# Designing a minibinder for a HEPN domain-containing protein

The target was a HEPN domain-containing protein from Aquificota.

Target sequence, possibly a single domain of the protein: MPSFKDFEKIADCLEEQSRIFPQSQREVALRRAISTIYYGVFWELRDRLRKRGHKIRERQPHSKILKILSTDFPEIHPLMEELKRWRELADYQSNWKPDLKKFLQVKYLAKLILEGV

Starting minibinder: MIYYTGRIYKSNGKPTVIFTVDDDIDDEELYGVPLVMAVSIPSEDDIDKAFELVKEKYGYTLTRENVKIIIVQ

This is the structural model for those sequences.
């Protein structure tokens, strides 16, 4: 099963490759990198929560993870909400402009989440 | 001056403020400051407590002069 480190490596490759692309392609690569970090955290959290005994189906919505966090890891829940906001900006908001700073903030946020679960 | 946006999340019953550094930070400054800081406060109005807790937890000083606050539903 893919781990967070697998997702992070792909995200880092996307950011590195973005540096040699024209601006529009660079934006696409960075948006995908940010989204990839989000899904890496989601997959990792799902696996860790299952190991702690939570019943999480393979196709459970992302809100199930957030509900478990709100009960069992209340300090982590808002961090995951913030990471979800970054992914929504990257995937859906055409006026939002990604850059290296935003990618690094997303990676740092992912680190904080995973250190607490 | 390095600016942050503090987002207050209330969905789990206890307000949590997540501070993220704003877009206008220089690349060199980016490596010298916390990128994300999070603290839980007694009520969403108690921003001064958030600054105290950030200083205690992260060693970083925030004031009203360098912070914008947004309440998240």
């Amino acid at each position: 099963m893919p781990s967070f480190k697998d997702f992070e490596k792909i995200a880092d490759c996307l950011e590195e490759q973005s540096r040699i692309f024209p601006q529009s392609q660079r934006e696409v690569a960075l948006r995908r990198a940010i989204s990839t970090i989000y899904y890496g955290v989601f997959w990792e959290l799902r696996d860790r929560l299952r190991k702690r005994g939570h019943k999480i189906r393979e196709r459970q919505p992302h809100s199930k993870i957030l509900k478990i966090l709100s009960t069992d890891f209340p300090e982590i829940h808002p961090l995951m909400e913030e990471l979800k906001r970054w992914r929504e900006l990257a995937d859906y908001q055409s006026n939002w402009k990604p850059d290296l700073k935003k990618f690094l903030q997303v990676k740092y946020l992912a680190k904080l989440i995973l250190e607490g679960v | 001056m390095i600016y942050y946006t503090g987002r207050i999340y209330k969905s789990n019953g206890k307000p949590t403020v997540i501070f993220t550094v704003d877009d206008d930070i220089d690349d060199e400054e980016l490596y010298g400051v916390p990128l994300v800081m999070a603290v839980s406060i007694p009520s969403e109005d108690d921003i001064d407590k958030a600054f105290e807790l950030v200083k205690e937890k992260y060693g970083y000083t925030l004031t009203r002069e360098n912070v914008k606050i947004i309440i998240v539903q």

All structures and binding outcomes here were predicted by computation, and none was measured.

## The first strand and the loop at position 35

The first variant, R7W, came out behind the starting design in the prediction. Arg7, on the binder's first strand, had rested against the target's Arg85 despite their shared positive charge. Tryptophan removed that pairing of like charges, but the variant could not be placed reliably on the target, so the cause of the loss stayed unclear. The starting sequence remained the working design.

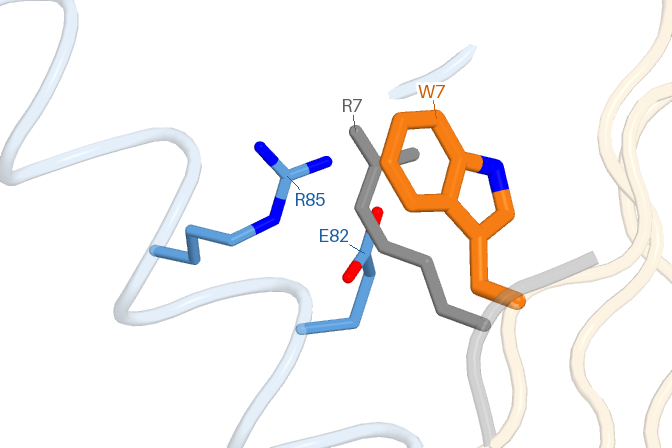
R7W beside the target's Glu82 and Arg85, with the old side chain in gray, the new one in orange and target residues in blue. Here and below, any dashes link polar atoms that lie close in one sampled model; the text counts only contacts that most of the models share.

L35Q was expected to be a much weaker binder and was dropped. Leu35, in a binder loop, had nestled against Leu104, Gln105 and Tyr108 on a target helix. No dependable bound structure emerged with glutamine. Its polar amide may have been a poor substitute for the hydrocarbon that lay against the target's leucine and aromatic ring.

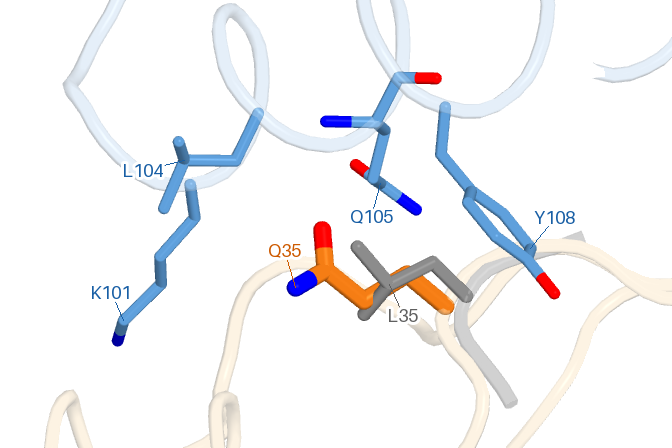
L35Q with the target's Lys101, Leu104, Gln105 and Tyr108.

L35M, at the same position, also fell behind in the prediction, though by less. Again the modelled complex was too uncertain to show what became of the contacts with the target's Leu104, Gln105 and Tyr108. Methionine is nonpolar and close to leucine in size, which suggested that hydrophobicity alone was not enough here. Leu35 stayed.

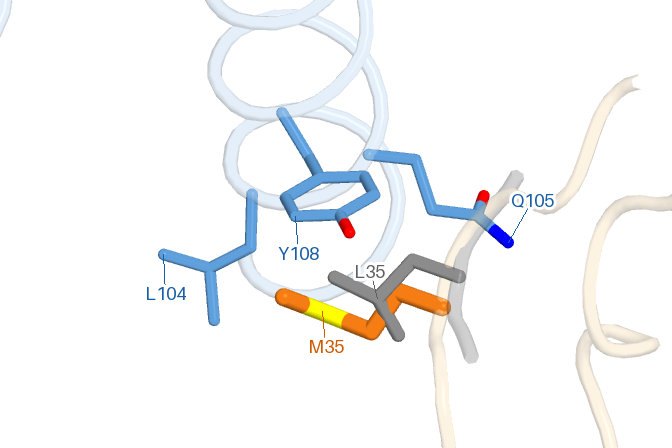
L35M near Leu104, Gln105 and Tyr108 of the target.

## The second strand and the loop that follows it

D23K came out about level with the working design in the prediction and was not adopted. In the binder's loop, Asp23 had made a salt bridge to the target's Lys102 and a backbone hydrogen bond to Lys101. Lysine only grazed Lys101, and the binder's Val21 also lost its packing against the target's Gln105. Since reversing the charge cost so little, the salt bridge probably contributed little overall, as is common when water competes for the charges.

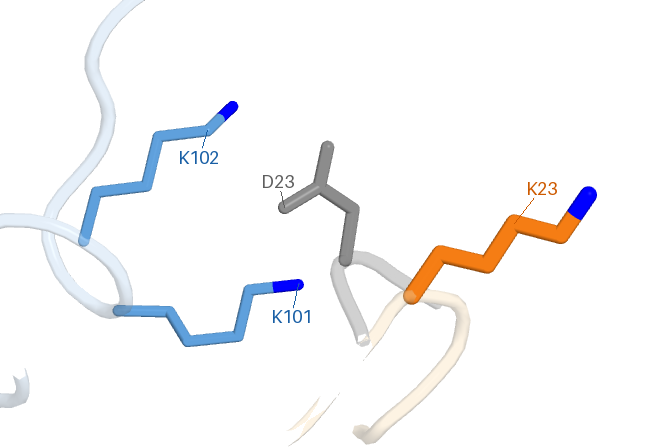
D23K next to the target's Lys101 and Lys102.

V21I came out far ahead in the prediction and became the working design. Val21, on the binder's second strand, had leaned on the target's Gln105 and made a backbone hydrogen bond to it. Isoleucine kept both interactions and also met the target's Lys101, while the binder's Thr20 gained contact with the target's Trp86. Isoleucine retains the branching near the backbone that suits a strand, and its extra carbon may have fitted more snugly against the hydrocarbon stems of lysine and glutamine.

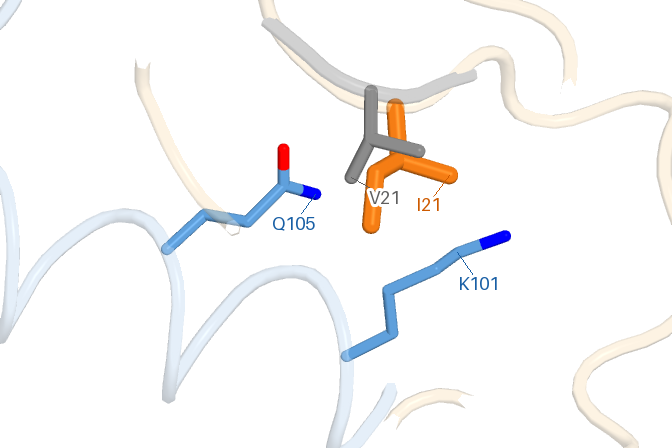
V21I with Lys101 and Gln105 of the target.

With I25V, the design was expected to be a stronger binder, and the change was carried forward. In the working design, Ile25 of the binder's loop had only brushed the target's Lys101. Val25 made a backbone hydrogen bond to it, restoring a bond seen in the starting design, and the binder's Asp27 gained a hydrogen bond to that lysine's backbone. The smaller side chain plausibly let the loop settle closer to the helix.

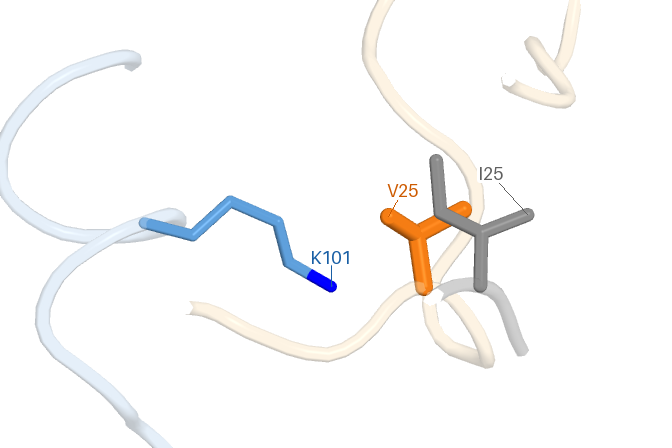
I25V beside the target's Lys101.

D27E made no appreciable difference to predicted binding, so Asp27 was retained. This binder loop residue had touched the target's Asp99, despite their like charges, and had hydrogen-bonded to the backbone of Lys101. Glutamate, one carbon longer, lay against the target's Leu100 instead. The two sets of contacts may have been of similar worth.

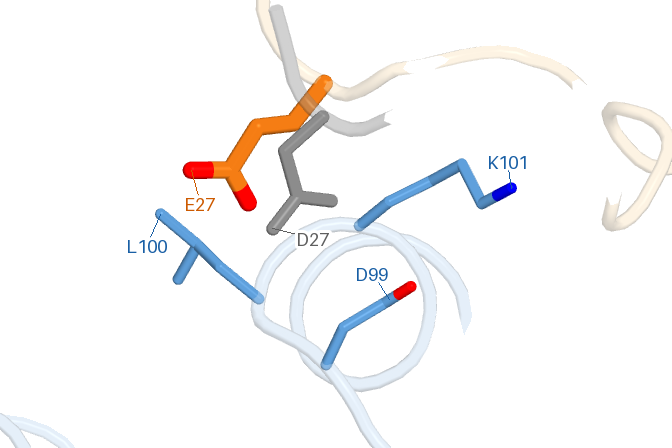
D27E among the target's Asp99, Leu100 and Lys101.

D24S moved ahead in the prediction and joined the working design. Asp24, in the same binder loop, had made only glancing contact with the target's Lys101, and serine had no persistent partner on the target. Elsewhere, the binder's Asn12 lost a hydrogen bond to the backbone of the target's Ser70. These contacts did not explain the gain. One possibility was that removing a charge from a run of acidic residues eased repulsion within the loop.

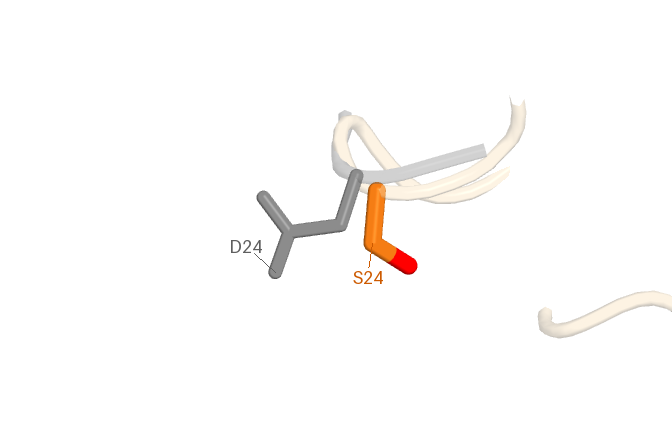
D24S, with no target residue near enough to be drawn.

The reversal I21V was expected to bind more weakly, and Ile21 stayed. In this version of the binder, valine matched isoleucine in touching the target's Lys101 and Gln105 and in making the backbone hydrogen bond to Gln105. Merely reaching Lys101 therefore could not account for isoleucine's advantage, which more likely lay in how fully the larger side chain filled the space.

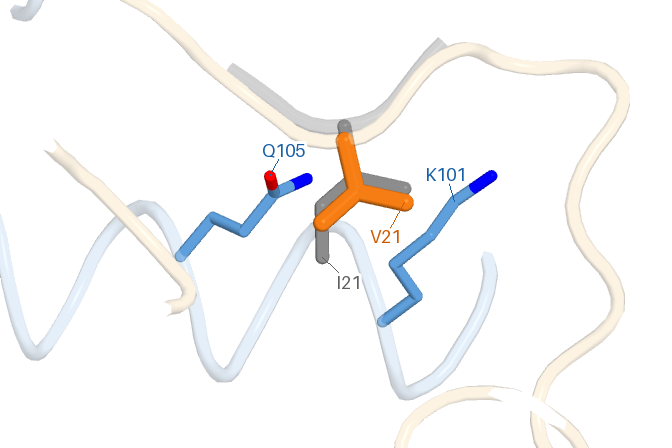
I21V alongside the target's Lys101 and Gln105.

I21L finished roughly even in the prediction and did not displace isoleucine. Leucine preserved the packing against the target's Lys101 and Gln105, along with the backbone hydrogen bond. It is the same size as isoleucine but branches farther from the backbone, so nonpolar bulk seemed to matter more at binder position 21 than the location of the branch.

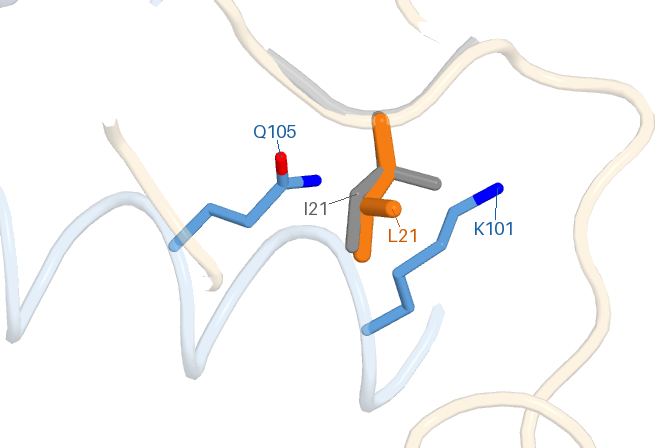
I21L shown with the target's Lys101 and Gln105.

## The loop positions facing target residues 101 to 108

L30E fell far behind in the prediction and was discarded. The binder's Leu30 had lain against the target's Lys101, whereas glutamate found no lasting contact. The binder's Tyr31 came to rest on that lysine, but its Asp23 and Asp27 both lost their hydrogen bonds to it. An acid near a lysine can look attractive, yet no salt bridge appeared. Leucine probably covered the lysine's hydrocarbon stem and helped to hold the surrounding loop in place.

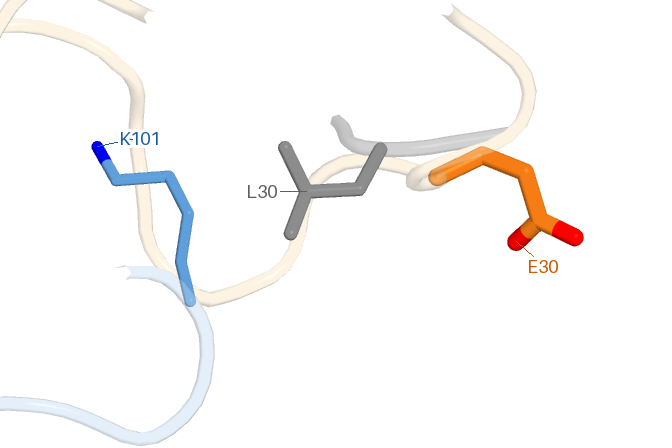
L30E near Lys101 of the target.

L35K was expected to bind about as well as the working design, which kept Leu35. Lysine met the same target residues as leucine: Leu104, Gln105 and Tyr108. The binder's Val36 gained contact with the target's Leu109, while its Thr20 lost contact with the target's Trp86. Lysine's long stem may have stood in for leucine while its charged tip reached water, although this did not explain why methionine had fared worse.

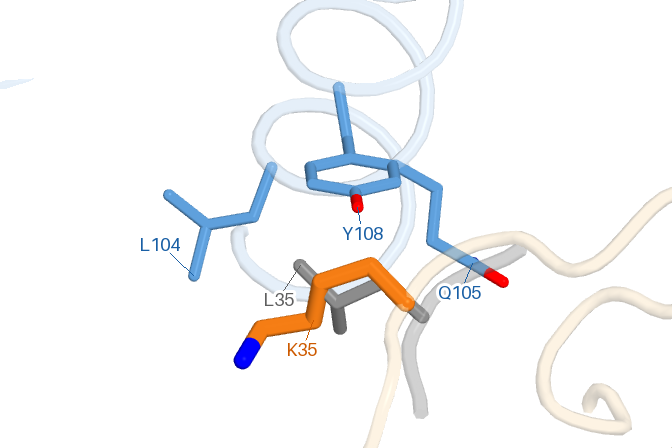
L35K with the target's Leu104, Gln105 and Tyr108.

## The second strand and the C-terminus

I18M gave a weaker predicted binder and was set aside. On the binder's second strand, both Ile18 and its replacement sat against the target's Pro78, Leu79 and Glu82. The losses lay elsewhere, as the binder's Thr20 and Val36 parted from the target's Trp86 and Gln105, respectively. Flexible methionine may have supported the strand less firmly than branched isoleucine, altering how the binder sat on the target.

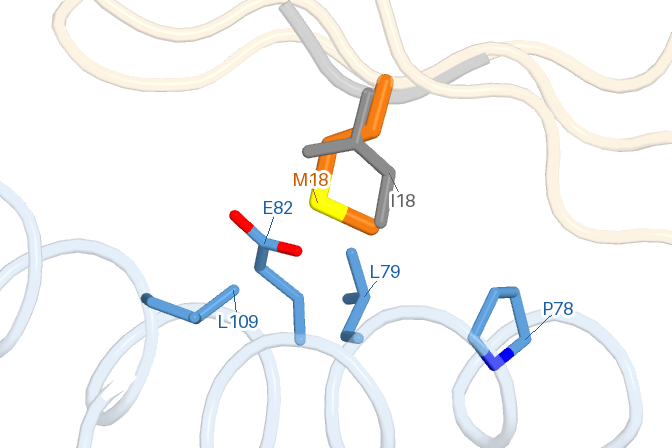
I18M beside Pro78, Leu79, Glu82 and Leu109 of the target.

P15V came out ahead in the prediction and was taken into the working design. Neither proline nor valine at this second-strand position held a steady contact with the target. However, the binder's Asn12 regained its hydrogen bond to the backbone of the target's Ser70, and the binder's Lys14 and Asp27 settled against the target's Pro74 and Asp99, respectively. Valine favors strands and has the backbone NH that proline lacks, so a more regular strand may have presented other residues better.

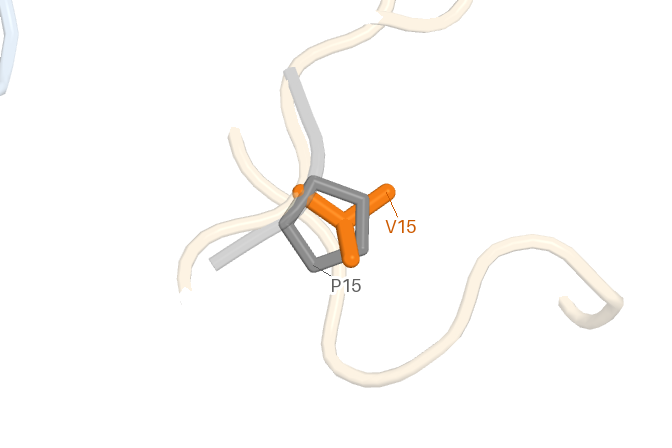
P15V, with no target residue close enough to appear.

Q73E, at the binder's C-terminus, trailed in the prediction and was not kept. Gln73 had just skimmed the target's Arg85, and glutamate made no stable contact despite its complementary charge. The binder's Asn12 lost its bond to the target's Ser70, and its Asp27 lost both the contact with the target's Asp99 and a hydrogen bond to the backbone of Leu100. The added charge may have shifted the binder's placement, though the local contacts did not show how.

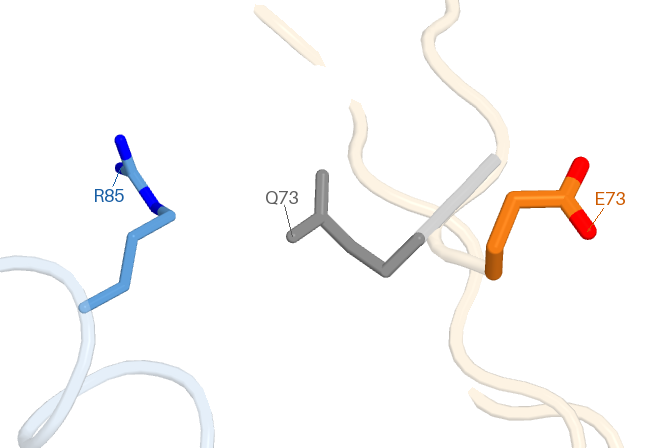
Q73E with Arg85 of the target.

## Along the target helix from Leu100 to Tyr108

D27L left predicted binding essentially unchanged, and Asp27 remained. By then this binder aspartate touched the target's Asp99 and Leu100 and hydrogen-bonded to the backbones of Leu100 and Lys101. Leucine packed against the latter pair without those bonds, and the binder's Thr20 lost contact with the target's Trp86. Nonpolar contact and relief from the repulsion with Asp99 may have offset the losses.

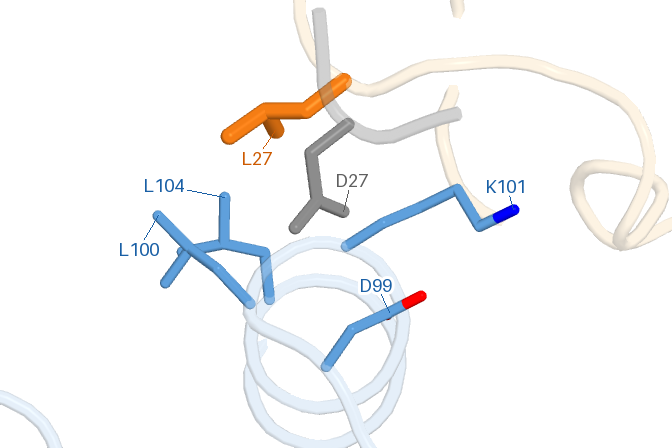
D27L among the target's Asp99, Leu100, Lys101 and Leu104.

L35D was expected to be a far weaker binder and was rejected. Leucine had covered the target's Leu104, Gln105 and Tyr108, but the aspartate variant yielded no trustworthy bound arrangement. Aspartate carries its charge close to the backbone and has no long stem like lysine's. It probably could neither cover this patch nor keep its charge in water.

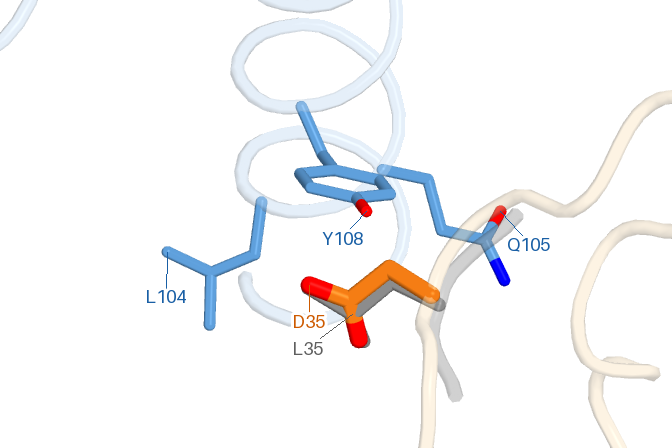
L35D near the target's Leu104, Gln105 and Tyr108.

I21P landed far behind in the prediction, leaving the working design as it was. Proline retained the backbone hydrogen bond to the target's Gln105 but lost isoleucine's packing against Lys101 and Gln105. The binder's Thr20 also left the target's Trp86, and its Asp27 lost the contact with the target's Asp99 and the bond to the Leu100 backbone. Proline likely both removed useful bulk and distorted the strand, and the surviving hydrogen bond did not make up for it.

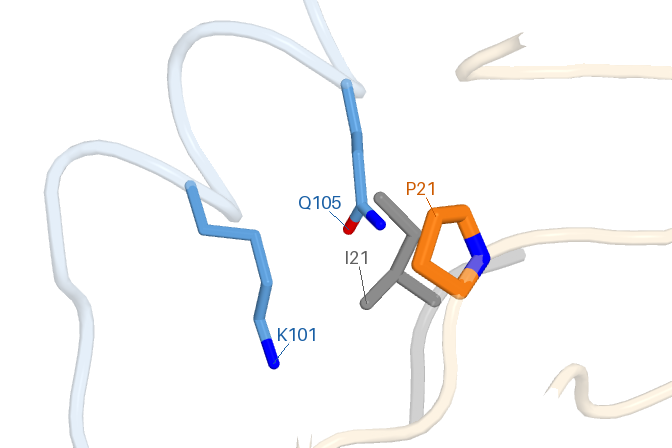
I21P beside Lys101 and Gln105 of the target.

## The whole interface

The best design overall carried P15V/V21I/D24S/I25V. It came out far ahead of the starting design in the prediction, and its interface was modelled with confidence.

Final sequence: MIYYTGRIYKSNGKVTVIFTIDDSVDDEELYGVPLVMAVSIPSEDDIDKAFELVKEKYGYTLTRENVKIIIVQ

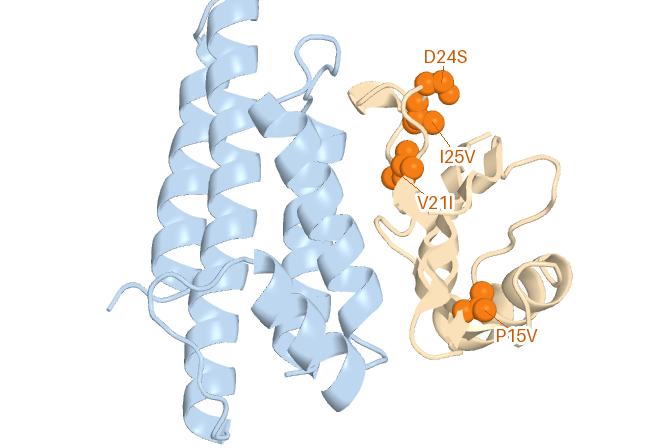
The final complex, with the target in pale blue, the binder in pale orange and the side chains changed by P15V/V21I/D24S/I25V as orange spheres.

The predictions favored close nonpolar packing along the target helix from Lys101 to Tyr108. Binder position 21 did best with isoleucine or leucine against the target's Lys101 and Gln105, and position 30 preferred leucine to glutamate beside Lys101. Position 35 suited leucine, or equally lysine, over the target's Leu104, Gln105 and Tyr108. Against the target's Pro78 to Arg85, the binder's Ile18 and Arg7 each did better than the one replacement tried. The binder's Tyr9, Thr16 and Val36 also lay in the interface but were never varied.

Around these contacts, the predictions favored valine at binder positions 15 and 25 and serine at 24, perhaps through their effects on backbone shape. Positions 23 and 27 tolerated the changes tried, even at the cost of a salt bridge or hydrogen bonds. The binder residues to avoid, according to the predictions, were above all aspartate or glutamine at 35, glutamate at 30 and proline at 21, followed by valine at 21, methionine at 18 or 35, tryptophan at 7 and glutamate at 73.